Engineer: The target is small ribosomal subunit protein bS6 from Bacillota: MVNKYESIFIISPEVSEDDTKAIVEKIKGVIESHGQLESIDEWGKRKLAYPIKYHNEGYYVLVNFSSEPNFPHELERMYKITDGIIKNIIIKKDK

The starting design is a 75-residue minibinder: DDSGNWSPAQLQQFIDAMRGLTAHFYRQYRRAVRAGEDPRVARRRYLRRVRLVRALFFRDDPRFGRAVERRAARQ

Computed backbone of the complex, before any changes:
Amino acid sequence: MVNKYESIFIISPEVSEDDTKAIVEKIKGVIESHGQLESIDEWGKRKLAYPIKYHNEGYYVLVNFSSEPNFPHELERMYKITDGIIKNIIIKKDK
Amino acid sequence: DDSGNWSPAQLQQFIDAMRGLTAHFYRQYRRAVRAGEDPRVARRRYLRRVRLVRALFFRDDPRFGRAVERRAARQ
Repeated sequence: MVNKYESIFIISPEVSEDDTKAIVEKIKGVIESHGQLESIDEWGKRKLAYPIKYHNEGYYVLVNFSSEPNFPHELERMYKITDGIIKNIIIKKDK
Repeated sequence: DDSGNWSPAQLQQFIDAMRGLTAHFYRQYRRAVRAGEDPRVARRRYLRRVRLVRALFFRDDPRFGRAVERRAARQ
């Protein structure tokens, strides 16, 4: 069974431009190993809606992917253990 | 007003961030329709993205979201 998902993760502005790219590539690889990456949209540095870990900006990345239902839990774990990712959400899309 | 202990600066930061993101999503919507996408599909995607970003920031305290909306309505 394959479901469609939409997710945002936010990378700390303290992370260098090169390390930001490395984080984005890491998350892409994790998604591609467990499902299909349908799209990725890097919105870039933008204001946070409220301060997170004392930052007022973050680097926003939107991903759309499909996978089996157990993968989003593993992706959330990967977000939480990846230094530099300061916020995330994963939502199942309607069929 | 009933800001629930959030400073005017905190509420304004939220308003500014959401306006910028919503404008970005609206431009993406407009581009998709101009490129030939079904306007109903593009609009649903736009609205889904707005809801996603609201959920990203509001999921922990819905009182904050209400305080933000009240402040935005005064502007």

How does it sit?

Analyst: The complexes are modeled and every binding outcome is predicted from them, not measured. The binder's first two helices lie across the target's strands, meeting Trp43, Tyr60 and a patch of isoleucines. Binder Gln13, Phe14, Phe57 and Phe64 hold the target loop around Ala49 and Tyr50.

Engineer: Binder Arg49, in helix 2, rests against target Leu62. After Arg49 to Tyr, does it bind more or less avidly?

Analyst: Apparently neither; predicted binding is unchanged. Tyrosine also meets Leu62, so either side chain seems adequate. The starting design remains the current lead.

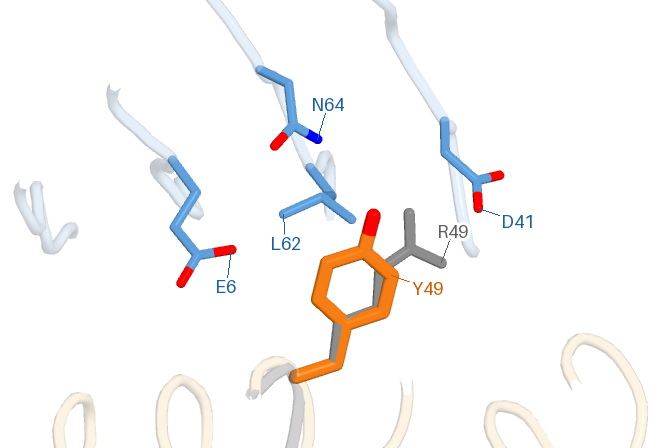
Arg49 to Tyr, with the old side chain gray, the new one orange, and target Glu6, Asp41, Leu62 and Asn64 blue. Here and below, any dashes link polar atoms that lie close in one sampled model; the discussion ignores those that don't recur across predictions.

Engineer: Binder Gln28, in helix 1, hydrogen-bonds to target Asp41. Does the Gln28 to Asn candidate lose affinity?

Analyst: No, predicted affinity is preserved. The shorter amide loses the bond, which suggests it contributes little. Gln28 stays.

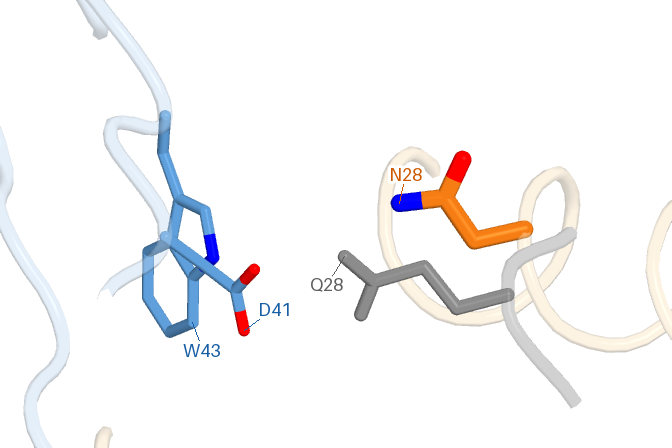
Gln28 to Asn, with target Asp41 and Trp43.

Engineer: In helix 1, binder Ala17 touches target Lys47 and Ala49, and binder Leu21 touches target Tyr60. Which direction does binding move with Ala17 to Val plus Leu21 to Arg?

Analyst: Downward in the prediction, and the candidate's placement is too uncertain to read contacts from. Crowding or a buried charge could be responsible, but neither mutation can be singled out. Both are dropped.

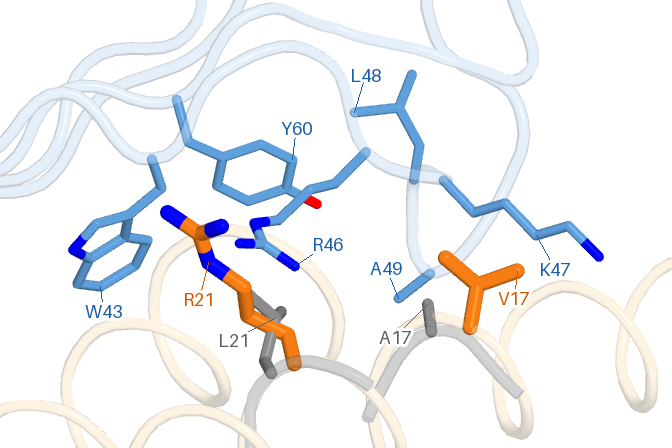
Ala17 to Val and Leu21 to Arg, laid onto the earlier pose, with target Trp43, Lys47, Ala49 and Tyr60.

Engineer: Binder Asp61, in a loop, has no lasting target contact. Is Asp61 to Arg harmful or helpful?

Analyst: Helpful, as modeled. Arginine lies against target Tyr50, although binder Phe14 loses its backbone hydrogen bond to target Ala49. A long, positive side chain plausibly suits the aromatic ring. This becomes the current lead.

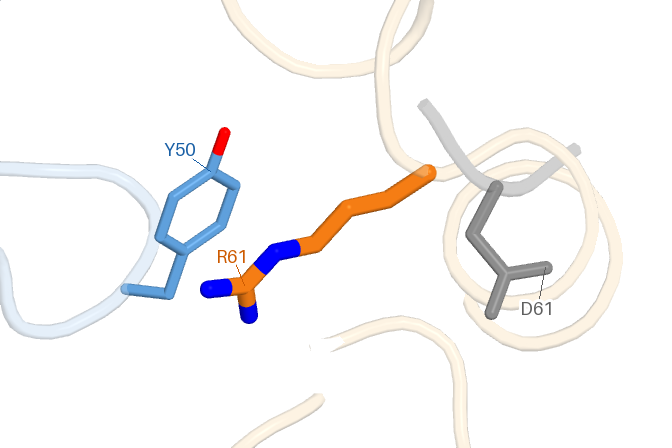
Asp61 to Arg, with target Tyr50.

Engineer: Binder Asp16, in helix 1, has no firm contact either. Is binding more or less avid after Asp16 to Glu?

Analyst: Neither, by the prediction. Glutamate keeps the charge and also finds no partner, so the current lead stands.

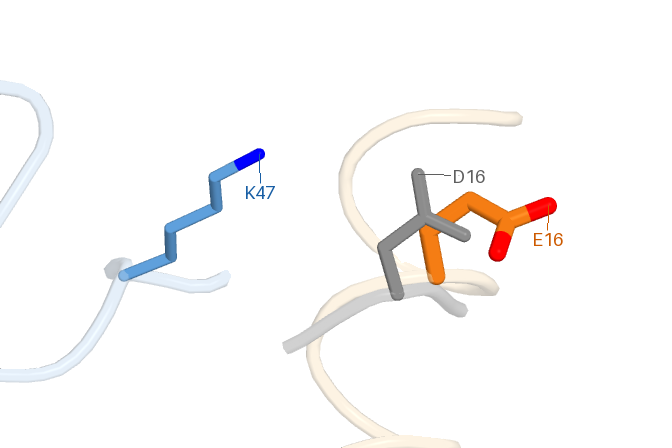
Asp16 to Glu, with target Lys47.

Engineer: Binder Phe25, in helix 1, touches target Trp43 in the starting design but has no stable contact in the current lead. Does Phe25 to Leu cost affinity?

Analyst: No, it brings a large predicted gain. Leucine settles against Trp43, probably because a smaller, flexible hydrophobic group fits beside the indole better than a rigid ring does. Leu25 is carried forward.

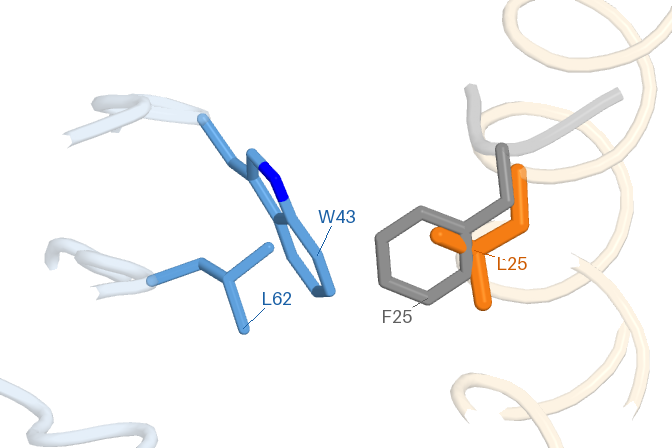
Phe25 to Leu, with target Trp43 and Leu62.

Engineer: Binder Leu21 now contacts target Trp43 and Tyr60. Which way does binding move with Leu21 to Ala?

Analyst: Downward, as computed. Alanine loses both contacts, its methyl group presumably too short to fill the space between the rings. Leu21 stays.

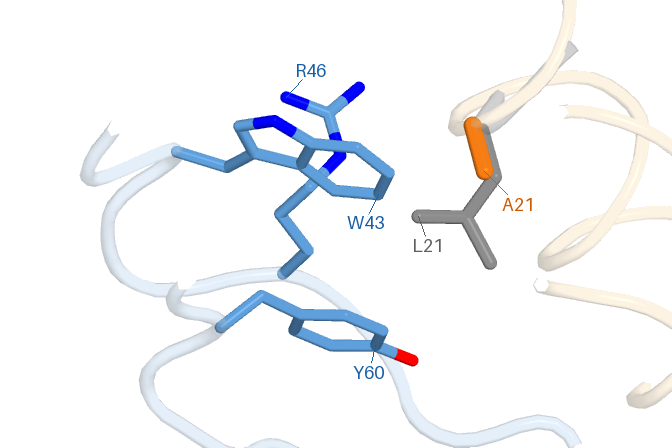
Leu21 to Ala, with target Trp43, Arg46 and Tyr60.

Engineer: Binder Asp38 sits in a loop away from the target. Does Asp38 to Ser harm or help?

Analyst: Neither, according to the prediction. Serine is also out of reach, and a new contact between binder Phe14 and target Tyr50 brings no evident benefit. The current lead stands.

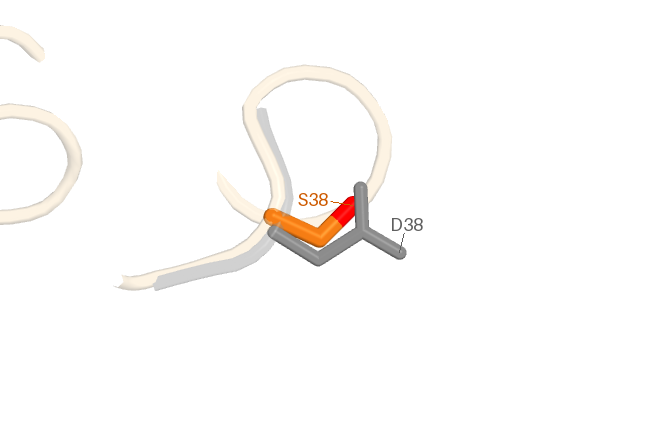
Asp38 to Ser, with no target residue near enough to draw.

Engineer: Binder Gln10, in helix 1, grazes target Ala49, while binder Arg61 leans on target Tyr50. After Gln10 to Asn with Arg61 to Asp, is binding tighter or looser?

Analyst: Predicted binding looks unchanged. Asn10 still grazes Ala49, and Asp61 leaves Tyr50. Binder Phe14 stops resting on Ala49, and binder Asp60 loses its salt bridge to target Lys87. However, binder Gln13 gains contact with target Ala49, Tyr50 and Pro51, which may compensate. The advantage of Arg61 thus seems to depend on context. Neither mutation is kept.

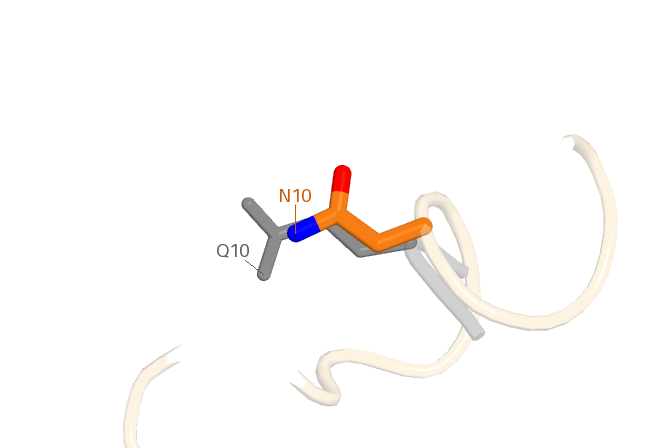
Gln10 to Asn, with no target residue near enough to draw.

Engineer: Binder Val53, in helix 2, sits against target Trp43. Does the Val53 to Arg candidate lose affinity?

Analyst: Yes, a loss is predicted. Arginine fails to keep that contact, and a long, charged chain probably fits poorly where a compact hydrophobic one sits. Val53 stays.

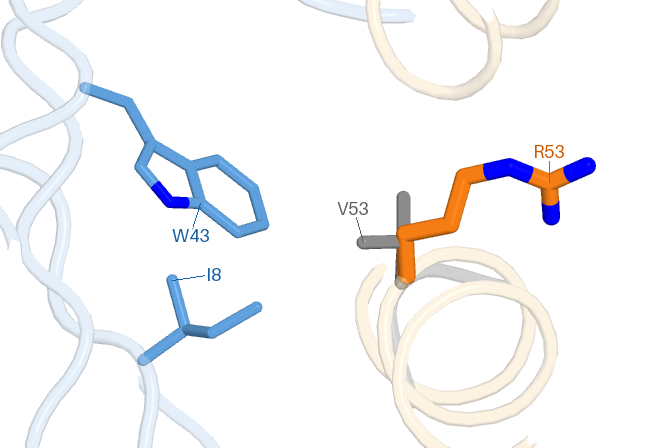
Val53 to Arg, with target Ile8 and Trp43.

Engineer: Binder Ala17 currently touches target Lys47. Where does binding go with Ala17 to Asp?

Analyst: Downward, as modeled. Aspartate touches target Ala49 instead of pairing with the lysine. Binder Gln13 loses its hydrogen bond to target Asn56, though binder Arg59 gains one to the backbone of target Asn88. The spot likely has little tolerance for extra bulk or charge, so Ala17 stays.

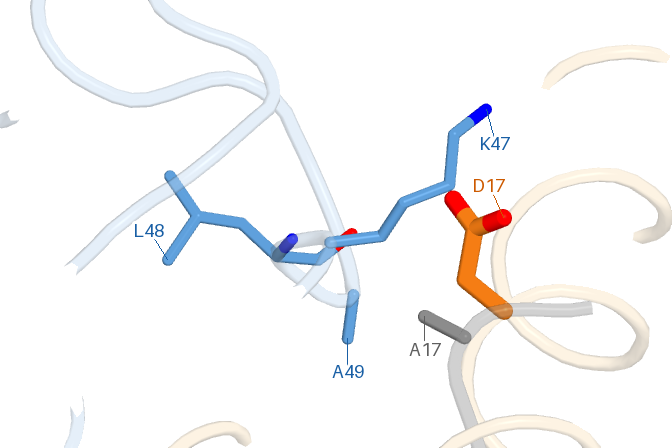
Ala17 to Asp, with target Lys47, Leu48 and Ala49.

Engineer: In the current lead, binder Phe14 in helix 1 rests on target Ala49 and shares a backbone hydrogen bond with it. Binder Phe64, in helix 3, meets target Tyr50. Is Phe14 to Ala plus Phe64 to His harmful or helpful?

Analyst: Helpful, the prediction says. Ala14 keeps both interactions, His64 has no lasting contact, and the binder shifts. Its Gln13 gains contact with target Ala49, Tyr50 and Pro51, while its Asp60 and Arg61 release target Lys87 and Tyr50. Less bulk may let helix 1 settle against the loop, but this candidate alone cannot separate the mutations. It becomes the current lead.

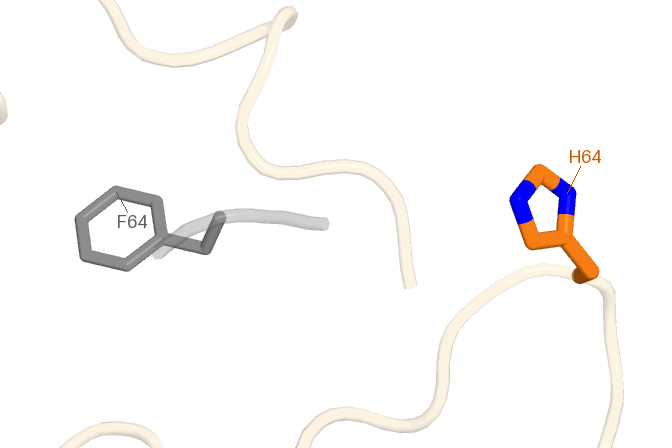
Phe64 to His, with the old binder laid onto the new pose and no target residue near enough to draw.

Engineer: Binder Leu56, in helix 2, nestles among target Ile8, Ile10, Lys87, Asn88 and Ile89. Binder Arg70, in helix 3, has no regular partner on the target. After Leu56 to Phe and Arg70 to Pro, does it bind more or less avidly?

Analyst: Far less avidly, by the prediction. Phe56 keeps those neighbors and adds target Tyr60, but binder Phe57 loses target Ile10, and binder Gln13 loses target Tyr50 and Pro51. The larger ring may displace its neighbors, proline may break helix 3, or both. The pair is dropped.

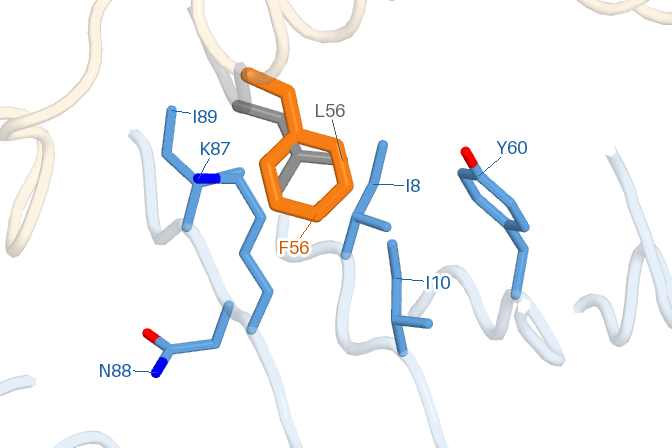
Leu56 to Phe, with target Ile8, Ile10, Tyr60, Lys87, Asn88 and Ile89.

Engineer: Binder His64 has no hold on the target. Does reverting it, His64 to Phe, lose affinity?

Analyst: No, it gains predicted affinity. Phe64 and binder Arg61 return to target Tyr50, and binder Asp60 again pairs with target Lys87. Binder Gln13 gives up target Ala49 and Pro51, and binder Leu56 gives up target Ile10. The more hydrophobic ring probably suits Tyr50 better, which also points to Ala14 as the source of the earlier pair's gain. This is now the current lead.

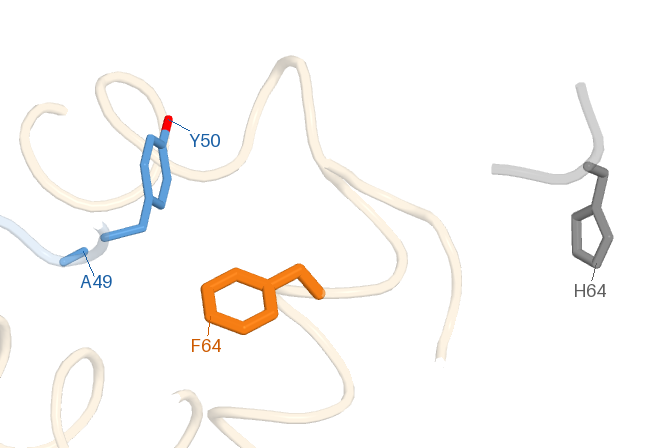
His64 to Phe, with the old binder laid onto the new pose, beside target Ala49 and Tyr50.

Engineer: Binder Asp60 makes that salt bridge to target Lys87 from a loop. Which direction does binding move with Asp60 to Glu?

Analyst: Nowhere; computed binding stays flat. The longer acid loses the bridge, suggesting the pairing is dispensable. Asp60 stays.

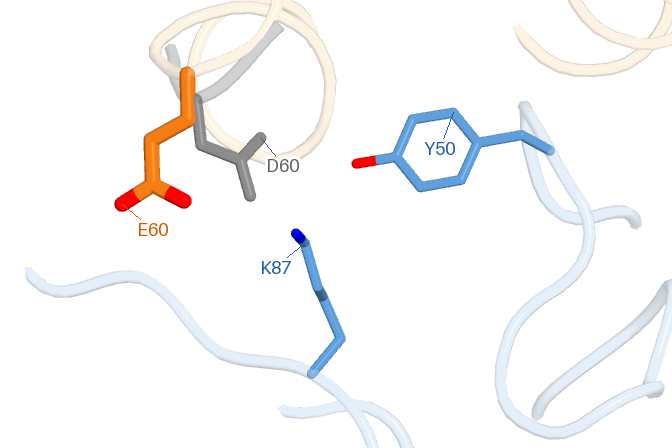
Asp60 to Glu, with target Tyr50 and Lys87.

Engineer: Binder Arg59, in the same loop, lies against target Ile89. Is Arg59 to Phe harmful or helpful?

Analyst: Neither, as predicted. Phenylalanine makes no consistent contact, so touching Ile89 from here probably matters little. Arg59 stays.

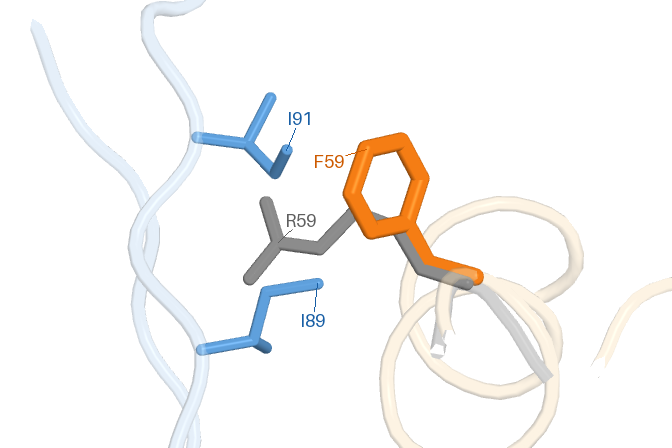
Arg59 to Phe, with target Ile89 and Ile91.

Engineer: Which design comes out best overall?

Analyst: The one carrying Phe14 to Ala, Phe25 to Leu and Asp61 to Arg: DDSGNWSPAQLQQAIDAMRGLTAHLYRQYRRAVRAGEDPRVARRRYLRRVRLVRALFFRDRPRFGRAVERRAARQ

It is predicted to bind far better than the starting design, and its interface is modeled with confidence.

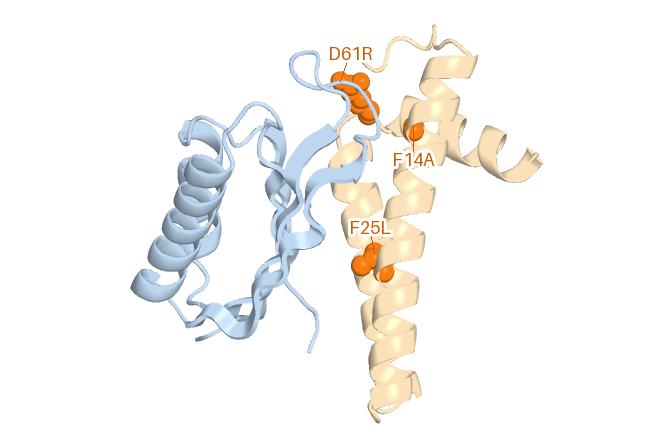
The final complex, with the target pale blue, the binder pale orange, and side chains that differ from the start as orange spheres.

Engineer: What does this target want from a binder?

Analyst: The predictions favor medium-sized aliphatic side chains around target Trp43, supplied by binder Leu21, Leu25 and Val53. Binder Leu52, Leu56 and Phe57 cover the target's isoleucines, though none is varied alone. Along the target loop, they favor small residues at binder positions 14 and 17, where nearby Gln13 supplies hydrogen bonds. Against target Tyr50 they favor binder Phe64 and, less consistently, Arg61.

They disfavor shrinking binder Leu21 to alanine, placing aspartate at 17 or arginine at 53, and combining Val17 with Arg21 or Phe56 with Pro70. The mutations at binder positions 16, 28, 38, 49, 59 and 60 make little difference, so expected affinity seems to rest more on a close hydrophobic fit than on the surrounding polar pairs.